# Computed effects of side-chain replacements in an antibody Fv against a Gonapodya prolifera glyoxalase/bleomycin resistance protein/dioxygenase

The target is a glyoxalase/bleomycin resistance protein/dioxygenase from *Gonapodya prolifera*.

Target sequence: MVVGYVCLGTNDLEKAKAFYDELLAPLGGKVVLNTGRGLMYSNGTAEAGFLITTPFDKTLPASPGNGPMVAFKASTRKEAKEIYDKAIALGCKDEGAPGLRGPEGPHAFYGAYFRDLEGNKLCIYKSGPADA

Starting antibody Fv, heavy and light chains, each numbered sequentially: VH: QVQLTESGPGLVAPSQSLSITCTVSGFSPHFLLDHWVRQPPGKGLEWLVVILWDDEKFYNSALKSRLSISKDNSKSQVFLKMNSLQTDDTAMYYCARNAEMSYWGQGTTLTVSS VL: DIELTQSPATLSVTPGDSVSLSCRASQSVEDFLHWYQQKSHESPRLLIKYASTRESGIPSRFSGSGSGTDFTLSINSVETEDFGMYFCQQGHKMRYTFGGGTKLEIK

Folding the sequences together gives this model.
């Protein structure tokens, strides 16, 4: 893919770190770079990084926008549901409970949607057939 | 396959300025960090400066007023400039890449002597 | 700046001995602590990253442990090729510093 990393804003980096450490740990995500105002998460592979940061323009707060979404890939449908449940328990706003989006089959899409504590829209998903 | 090579003037008089180039060859992923680190003869390593992929820069605070760093992505080069050289700036100068400095050049020696 | 204190300054051992090298930070660096080996007339070589992750190609006799302020590099059964300088380095919040080094030498 051509995406090197995605970046979402926060107004409270410590709170964001506590949240994303918990959310991304099951996916192998950990902070590999702390710039002081930003945290880069990686799973140690060539897959895209995830940067959560306070805004470069300090005169305006971070905002979630309408339209942007970041999707994180789970290994199984069970894992996707477990991560969604954790997000809800951490105070995230629900944006679509775990379930199929479309027909079952070898190319099925199982997704769960929520907003992080800043209001950024997220998806946790698994593509492919039901868990074995 | 990533290789770093430093080149510099070798010998410089006190009060002059240093310019050193790090040339990177081989394939590199996008969001890179490039450091300059020096080592005086028989002594330890001293970090000088880093430049991030988005041109953000962070400096050793004791040396910040004398240092600048820049890059030319079209030539795969990173540049260090250091002003007001003194004899205690004599050292091996290395460039290194990544947050954990997983790649190092062979170093280039700078001698500051009248 | 975060000061890294390495001890001992020099460690004299016989090949086959197992050793531990210490690195202590003046304040927490979380796990942004890395270990390097430097042999005479060579560039530093990364051994352990993020406190405990062995770099690819590094022999399994090298291991790292610790977090926060206290870190250890362990070498189980030192080999003759292991003699040289060992440095720790931290990059927490982009304020990079190196420890003063530990010299591992033959007894």
């Amino acid at each position: 893919m051509v995406v090197g990393y995605v970046c979402l804003g926060t107004n409270d980096l410590e709170k964001a770190k506590a949240f994303y450490d918990e959310l991304l740990a099951p996916l192998g995500g950990k902070v590999v770079l702390n710039t002081g105002r930003g945290l880069m998460y990686s799973n140690g592979t060539a897959e895209a990084g995830f940067l959560i940061t306070t805004p470069f323009d300090k005169t305006l707060p971070a905002s979630p926008g309408n339209g942007p979404m970041v999707a994180f890939k789970a290994s199984t449908r069970k894992e996707a549901k477990e991560i969604y449940d954790k997000a809800i328990a951490l105070g995230c706003k629900d944006e679509g409970a775990p379930g199929l989006r479309g027909p079952e089959g070898p190319h099925a899409f199982y997704g769960a949607y929520f907003r992080d504590l800043e209001g950024n829209k997220l998806c946790i998903y698994k593509s492919g057939p039901a868990d074995a | 396959q990533v290789q770093l090579t430093e080149s510099g003037p070798g010998l410089v008089a006190p009060s002059q300025s240093l310019s050193i180039t790090c040339t990177v060859s081989g394939f590199s992923p996008h969001f890179l960090l490039d450091h300059w680190v020096r080592q005086p003869p028989g002594k330890g390593l001293e970090w000088l400066v880093v430049i991030l992929w988005d041109d953000e820069k962070f400096y050793n605070s004791a040396l910040k007023s004398r240092l600048s760093i820049s890059k030319d992505n079209s030539k795969s080069q990173v540049f260090l400039k250091m002003n007001s050289l003194q004899t205690d700036d004599t050292a091996m100068y290395y460039c290194a890449r990544n947050a954990e400095m997983s790649y190092w050049g062979q170093g280039t020696t700078l001698t500051v002597s009248s | 700046d975060i000061e890294l204190t390495q001890s001992p300054a020099t460690l004299s051992v016989t090949p086959g001995d197992s050793v531990s090298l210490s690195c202590r930070a003046s304040q927490s660096v979380e796990d942004f602590l890395h270990w390097y080996q430097q042999k005479s007339h060579e560039s530093p070589r990364l051994l352990i990253k993020y406190a405990s992750t062995r770099e690819s190609g590094i022999p399994s006799r090298f291991s790292g442990s610790g977090s926060g302020t206290d870190f250890t590099l362990s070498i189980n059964s030192v080999e003759t090729e292991d003699f040289g300088m060992y440095f720790c380095q931290q990059g927490h919040k982009m304020r990079y510093t190196f420890g003063g080094g530990t010299k591992l030498e033959i007894k």

Nothing here was measured in a laboratory; the structures and the effect assigned to each replacement are both computed predictions.

## 1. Light-chain F32→L

The first replacement is light-chain F32→L, in the first light-chain CDR. In the starting design, F32 lies against target residues V31, V32, L33 and N34, a strand segment that is mostly hydrophobic.

Due to F32→L, the predicted interaction is reinforced, and L32 is carried forward into the parent sequence. The new side chain keeps only light contact with V31, V32 and N34. Leucine preserves the nonpolar character that suits the valines, but the contacts themselves shrink and do not explain the gain.

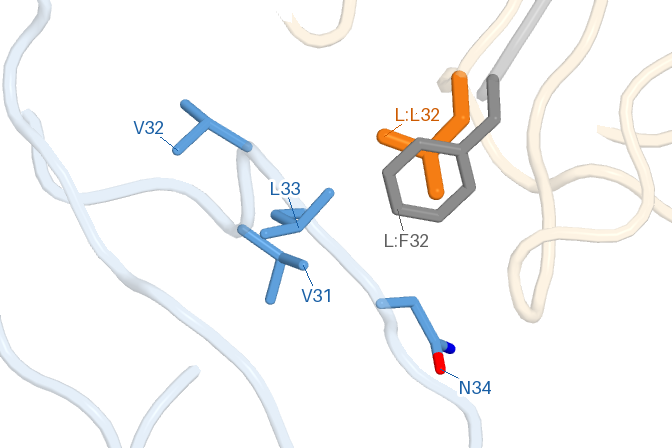
Light-chain F32→L beside target residues V31, V32, L33 and N34, with the old side chain in gray, the new one in orange and the target in blue. The close-ups each come from a single predicted structure, whose polar contacts are dashed; the description keeps to bonds found in a majority of the models.

## 2. Light-chain E30→Y with M94→G

This design combines two light-chain replacements, E30→Y in the first CDR and M94→G in the third. In the parent sequence, E30 forms a salt bridge with target K17, on a helix, while M94 rests against target L33 and T35.

Put simply, the pair is predicted to make this binder stick to the target less tightly, so the parent sequence is kept. Y30 now hydrogen-bonds to target E14 and lies against K17, and G94 only grazes N34, T35 and G36. Light-chain K93 also loses its backbone-to-backbone hydrogen bond with target N34. A likely reason is the combined loss of a charge pair and a nonpolar side chain, though the two shares cannot be separated.

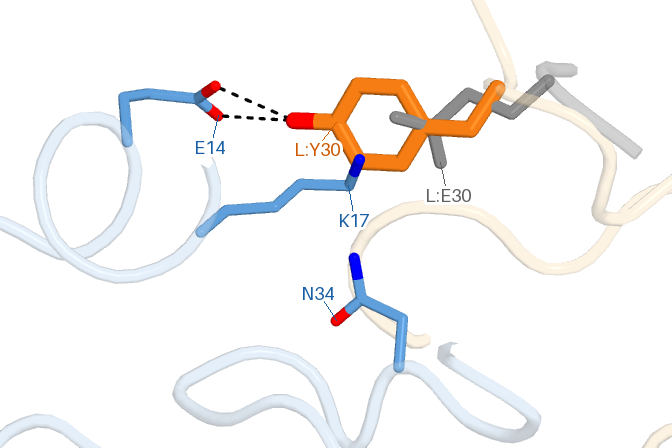
Light-chain E30→Y beside target residues E14, K17 and N34.

## 3. Heavy-chain E56→F

Heavy-chain E56, in the second CDR, makes only slight contact with target R37. Here it is replaced by phenylalanine.

Logged: heavy-chain E56→F. Predicted affinity for the target: maintained. The parent sequence stays as it was. The new aromatic ring settles against the target's own F56. Perhaps this aromatic contact offsets the loss of a negative charge near R37, leaving little net change.

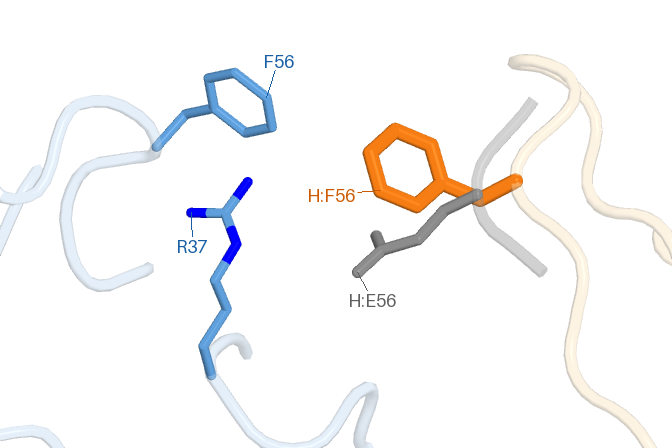
Heavy-chain E56→F beside target residues R37 and F56.

## 4. Heavy-chain L52→F with light-chain Y50→I

One replacement falls on each chain, both in the second CDR: heavy-chain L52→F and light-chain Y50→I. L52 lightly meets target T35. Y50 does more, lying against target V32 and hydrogen-bonding through its side chain to that residue's backbone.

On this prediction, the pair would make binding weaker, and neither replacement is carried forward. F52 gains contact with target L33, and I50 still covers V32 but without the hydrogen bond. Light-chain E30 also gives up its salt bridge with target K17, although light-chain T53 gains a hydrogen bond to K30. Isoleucine has no polar side-chain group to replace the tyrosine hydroxyl, which may account for part of the loss.

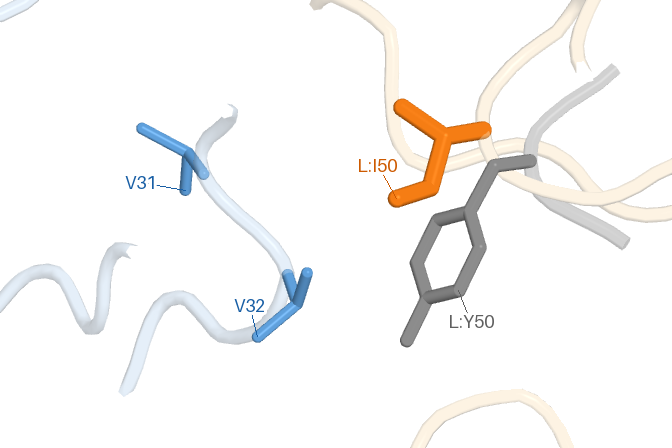
Light-chain Y50→I beside target residues V31 and V32.

## 5. Heavy-chain E56→K with F58→L

Both replacements lie in the second heavy-chain CDR. In the parent sequence, E56 lightly meets target R37, and F58 lightly meets target T35.

Now, when it comes to E56→K with F58→L, predicted binding to the target gets worse, and the parent sequence is retained. K56 places a positive charge close to the positive R37, while L58 has no lasting contact with the target. Light-chain E30 exchanges its salt bridge with K17 for a hydrogen bond to target N34. Repulsion between like charges is a plausible contributor, but F58→L could matter too.

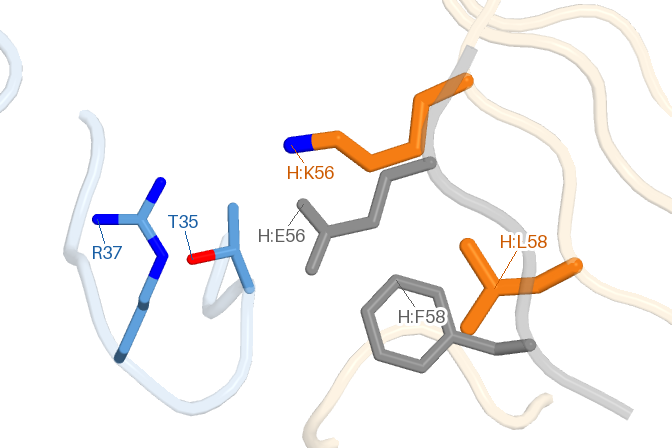
Heavy-chain E56→K and F58→L beside target residues T35 and R37.

## 6. Light-chain Y50→Q

Light-chain Y50 is replaced on its own, this time by glutamine. The tyrosine covers target V32 and hydrogen-bonds to its backbone.

Due to Y50→Q, the predicted interaction is undermined, so Y50 stays in the parent sequence. Q50 rests against target K30 instead, and neither the V32 contact nor the hydrogen bond remains. Glutamine is polar but has no aromatic ring to lay over a valine, which probably suits this spot less well.

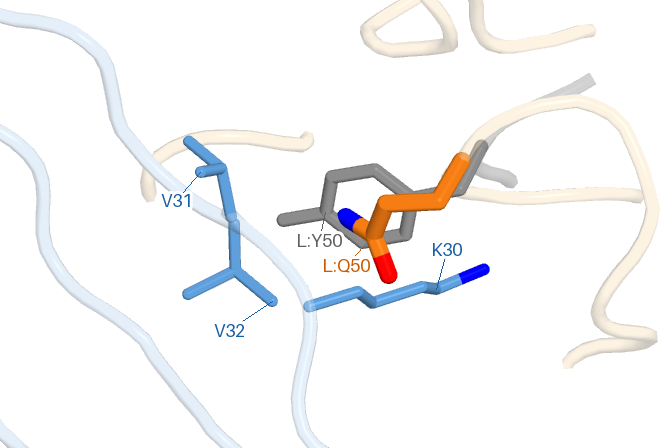
Light-chain Y50→Q beside target residues K30, V31 and V32.

## 7. Light-chain Y96→L

Light-chain Y96, in the third CDR, has only a slight direct contact with target L33. Leucine takes its place.

Put simply, Y96→L is predicted to make this binder stick to the target much less tightly, and the parent sequence is unchanged. L96 has no lasting target contact. Nearby light-chain K93 loses both its backbone-to-backbone hydrogen bond with target N34 and its contact with G36. Since Y96 itself touches so little, its value may be indirect, with the aromatic side chain helping the loop keep those contacts.

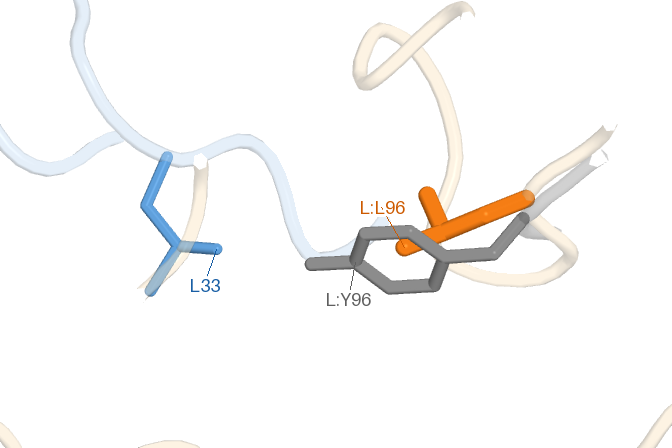
Light-chain Y96→L beside target residue L33.

## 8. Heavy-chain A99→W

Heavy-chain A99, in the third CDR, makes slight contact with target V32 and L33. Tryptophan replaces this small side chain.

Logged: heavy-chain A99→W. Predicted affinity for the target: maintained. The parent sequence keeps A99. W99 lies against target V32 and M40, both nonpolar and chemically suited to a large aromatic side chain. The contacts do not show why this extra coverage brings no predicted benefit.

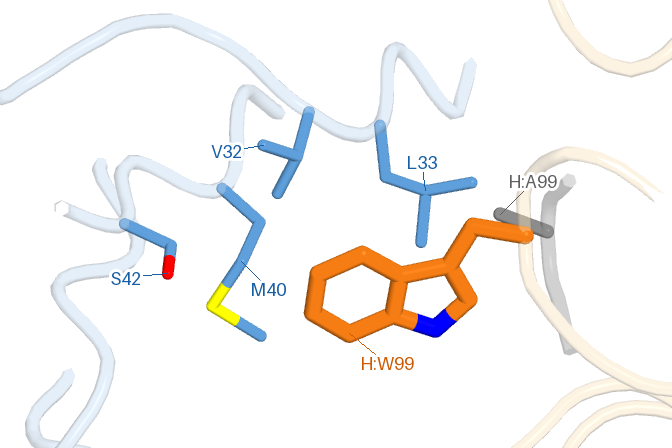
Heavy-chain A99→W beside target residues V32, L33, M40 and S42.

## 9. Light-chain D31→V with H92→L

Two light-chain replacements are combined, D31→V in the first CDR and H92→L in the third. D31 lightly meets target K30 and V31, and H92 lightly meets target N34.

On this prediction, the pair would make binding much weaker, and the parent sequence is kept. V31 of the light chain still grazes target K30, and L92 still grazes N34. Elsewhere, Y50 loses its hydrogen bond to the V32 backbone, and K93 loses its contacts with N34 and G36. Removing a negative charge beside K30 is a reasonable partial explanation, but H92→L is not tested separately.

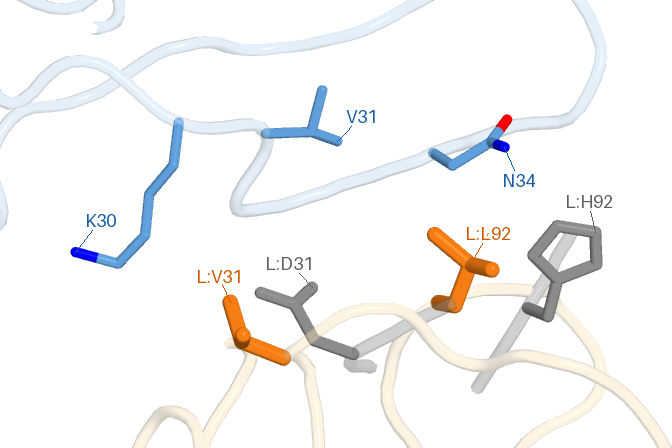
Light-chain D31→V and H92→L beside target residues K30, V31 and N34.

## 10. Light-chain Y50→V

Light-chain Y50 is again replaced alone, now by valine. In the parent sequence it still covers target V32 and hydrogen-bonds to that residue's backbone.

Now, when it comes to Y50→V, predicted binding to the target gets worse, and the tyrosine is retained. V50 sits against target K30, with no contact to V32 and no hydrogen bond. Valine is nonpolar but smaller than tyrosine and lacks a hydroxyl, so it probably cannot fill both roles.

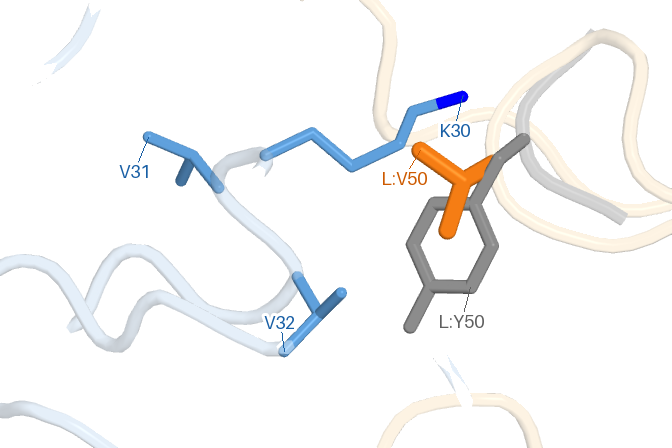
Light-chain Y50→V beside target residues K30, V31 and V32.

## 11. Light-chain D31→E with Y96→Q

This design pairs light-chain D31→E with light-chain Y96→Q. D31 lightly meets target K30 and V31; Y96 lightly meets target L33.

Due to D31→E with Y96→Q, the predicted interaction is badly undermined, and neither replacement enters the parent sequence. E31 and Q96 both lack lasting target contact, and K93 again loses its hydrogen bond with N34 and its contact with G36. Glutamate keeps the negative charge, so a change of charge at position 31 cannot be the cause. Losing the aromatic side chain at 96 may be, though the pair leaves this open.

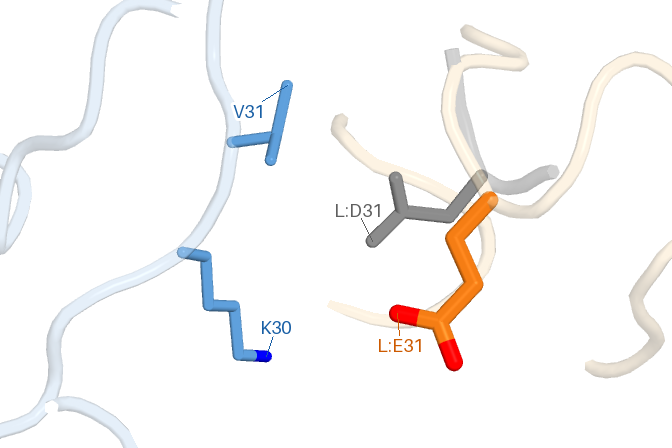
Light-chain D31→E beside target residues K30 and V31.

## 12. Light-chain Y50→H with K93→H

Histidine replaces two light-chain residues, Y50 and K93. Y50 covers target V32 and hydrogen-bonds to its backbone. K93 forms a backbone-to-backbone hydrogen bond with target N34 and lies against G36.

Put simply, the pair is predicted to make this binder stick to the target less tightly, so both original residues remain in the parent sequence. H93 keeps the N34 hydrogen bond and the G36 contact. H50 still covers V32 but does not hydrogen-bond to it. That missing bond is the clearest difference and a likely contributor, although K93→H is not excluded.

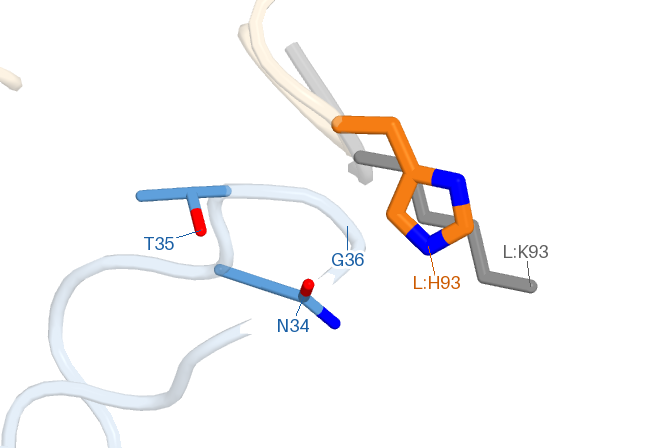
Light-chain K93→H beside target residues N34, T35 and G36.

## 13. Heavy-chain F31→W with light-chain H92→Y

Here heavy-chain F31→W, in the first CDR, is joined by light-chain H92→Y, in the third. F31 lies against target G4, Y5, M40 and G49, while H92 lightly meets target N34.

Logged: heavy-chain F31→W with light-chain H92→Y. Predicted affinity for the target: improved. Both replacements are carried forward into the parent sequence. W31 keeps all four contacts and adds target A48, whereas Y92 still only grazes N34. The larger aromatic surface of tryptophan is a plausible source of the gain, but a share from Y92 cannot be ruled out.

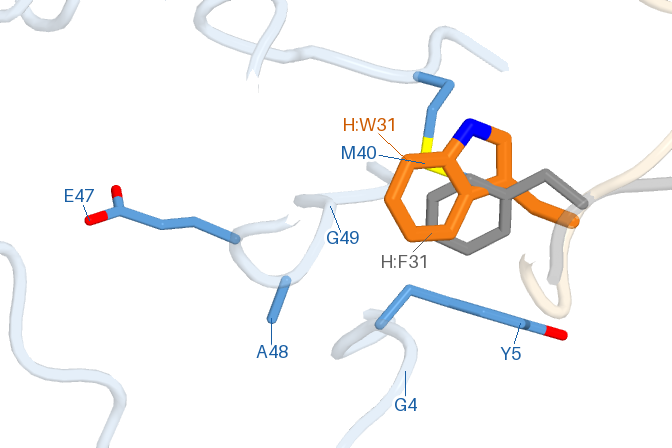
Heavy-chain F31→W beside target residues G4, Y5, M40, E47, A48 and G49.

## 14. Light-chain Y50→M with G91→N

Light-chain Y50→M is combined with G91→N in the third light-chain CDR. In the updated parent sequence, Y50 lies against target K30 and V32 and hydrogen-bonds to the V32 backbone; G91 lightly meets target N34.

On this prediction, the pair would make binding weaker, and the parent sequence stands. M50 still lies against both K30 and V32, and N91 meets N34 much as glycine did. The hydrogen bond to V32 is gone, as expected for a side chain without a hydroxyl. This may explain the loss, though G91→N could also contribute.

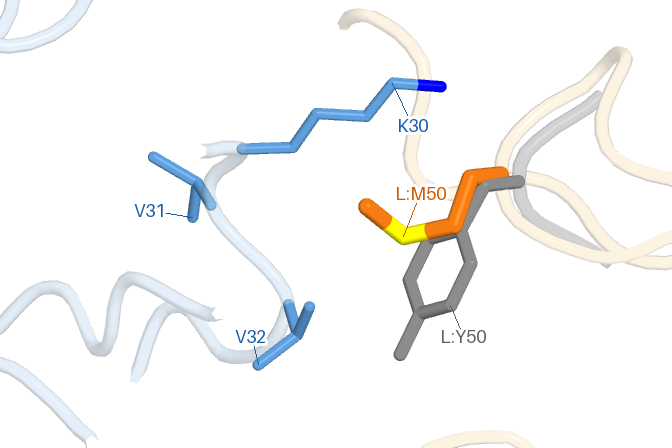
Light-chain Y50→M beside target residues K30, V31 and V32.

## 15. Light-chain Y50→S with K93→L

Light-chain Y50→S is paired with light-chain K93→L. Y50 covers target K30 and V32 and hydrogen-bonds to the V32 backbone. K93 has its backbone-to-backbone hydrogen bond with N34 and its contact with G36.

Now, when it comes to Y50→S with K93→L, predicted binding to the target gets much worse, and neither replacement is kept. S50 only grazes target K30 and V31. L93 retains the backbone hydrogen bond but loses G36. Serine has a hydroxyl but little bulk, so poor coverage of the strand is a likely part of the problem; the effect of K93→L remains unresolved.

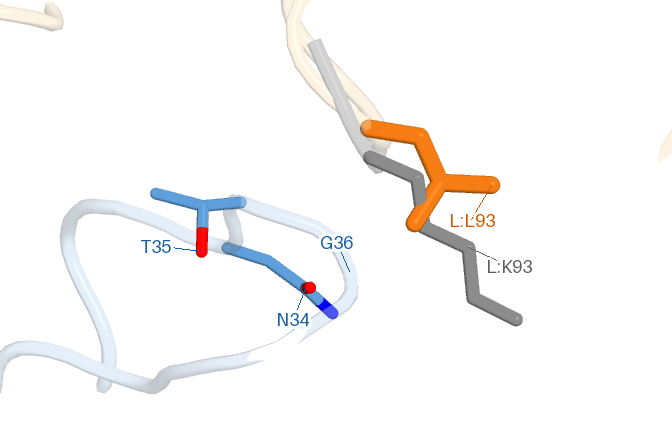
Light-chain K93→L beside target residues N34, T35 and G36.

## 16. Light-chain L32→S

Light-chain L32, itself introduced by an earlier replacement, makes slight contact with target V31, V32 and N34. Serine is now placed there.

Due to L32→S, the predicted interaction is badly undermined, and L32 remains in the parent sequence. S32 has no lasting contact with the target. A small polar side chain is a poor match for a surface containing two valines, which probably explains much of the loss.

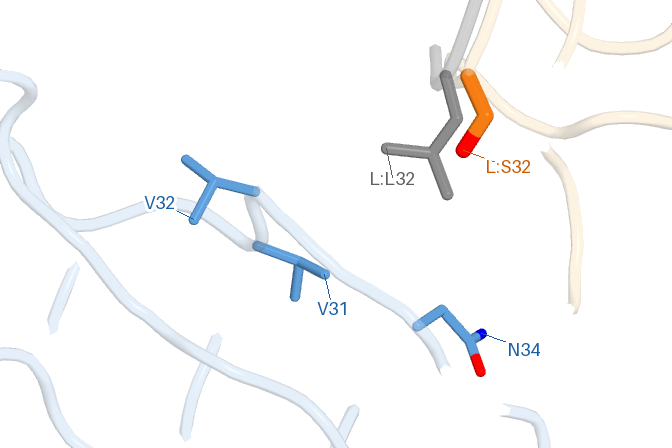
Light-chain L32→S beside target residues V31, V32 and N34.

## The best predicted design

The best design overall carries light-chain F32→L, heavy-chain F31→W and light-chain H92→Y. It is predicted to bind far better than the starting design, and its modelled interface is confident.

Final sequence, heavy and light chains: VH: QVQLTESGPGLVAPSQSLSITCTVSGFSPHWLLDHWVRQPPGKGLEWLVVILWDDEKFYNSALKSRLSISKDNSKSQVFLKMNSLQTDDTAMYYCARNAEMSYWGQGTTLTVSS VL: DIELTQSPATLSVTPGDSVSLSCRASQSVEDLLHWYQQKSHESPRLLIKYASTRESGIPSRFSGSGSGTDFTLSINSVETEDFGMYFCQQGYKMRYTFGGGTKLEIK

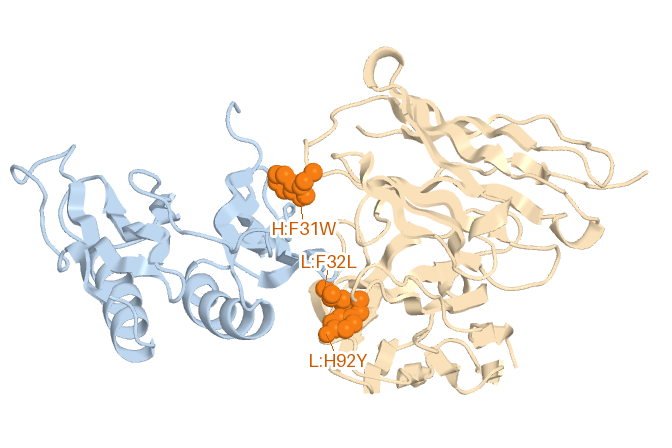
The whole final complex, with the target in pale blue, the binder in pale orange and the side chains that differ from the start as orange spheres.

## What this target wants from a binder

The predictions favor a hydroxyl-bearing aromatic residue at light-chain position 50. Tyrosine covers target V32 and hydrogen-bonds to its backbone. Glutamine and valine each weaken predicted binding on their own, and isoleucine, histidine, methionine and serine all appear in weaker pairs.

At light-chain 32, a nonpolar side chain is favored: leucine is better than phenylalanine, and serine is much worse. Light-chain Y96 is best left in place, since leucine alone is very costly there despite the tyrosine's slight direct contact.

A large aromatic residue at heavy-chain 31 appears to suit target G4, Y5, M40, A48 and G49. Tryptophan's advantage over phenylalanine is less certain because it arrived together with light-chain Y92.

Charge also deserves care. Light-chain E30 and D31 form salt bridges with target K17 and K30 in the final model, which favors keeping them, although both were replaced only in pairs. A positive charge at heavy-chain 56, near target R37, looks unwise on similarly confounded evidence, while phenylalanine there is neutral. At light-chain 93, the backbone supplies the hydrogen bond to N34, so the need for lysine itself is unsettled.

Finally, more contact is not a reliable guide: tryptophan at heavy-chain 99 adds contacts without a predicted gain.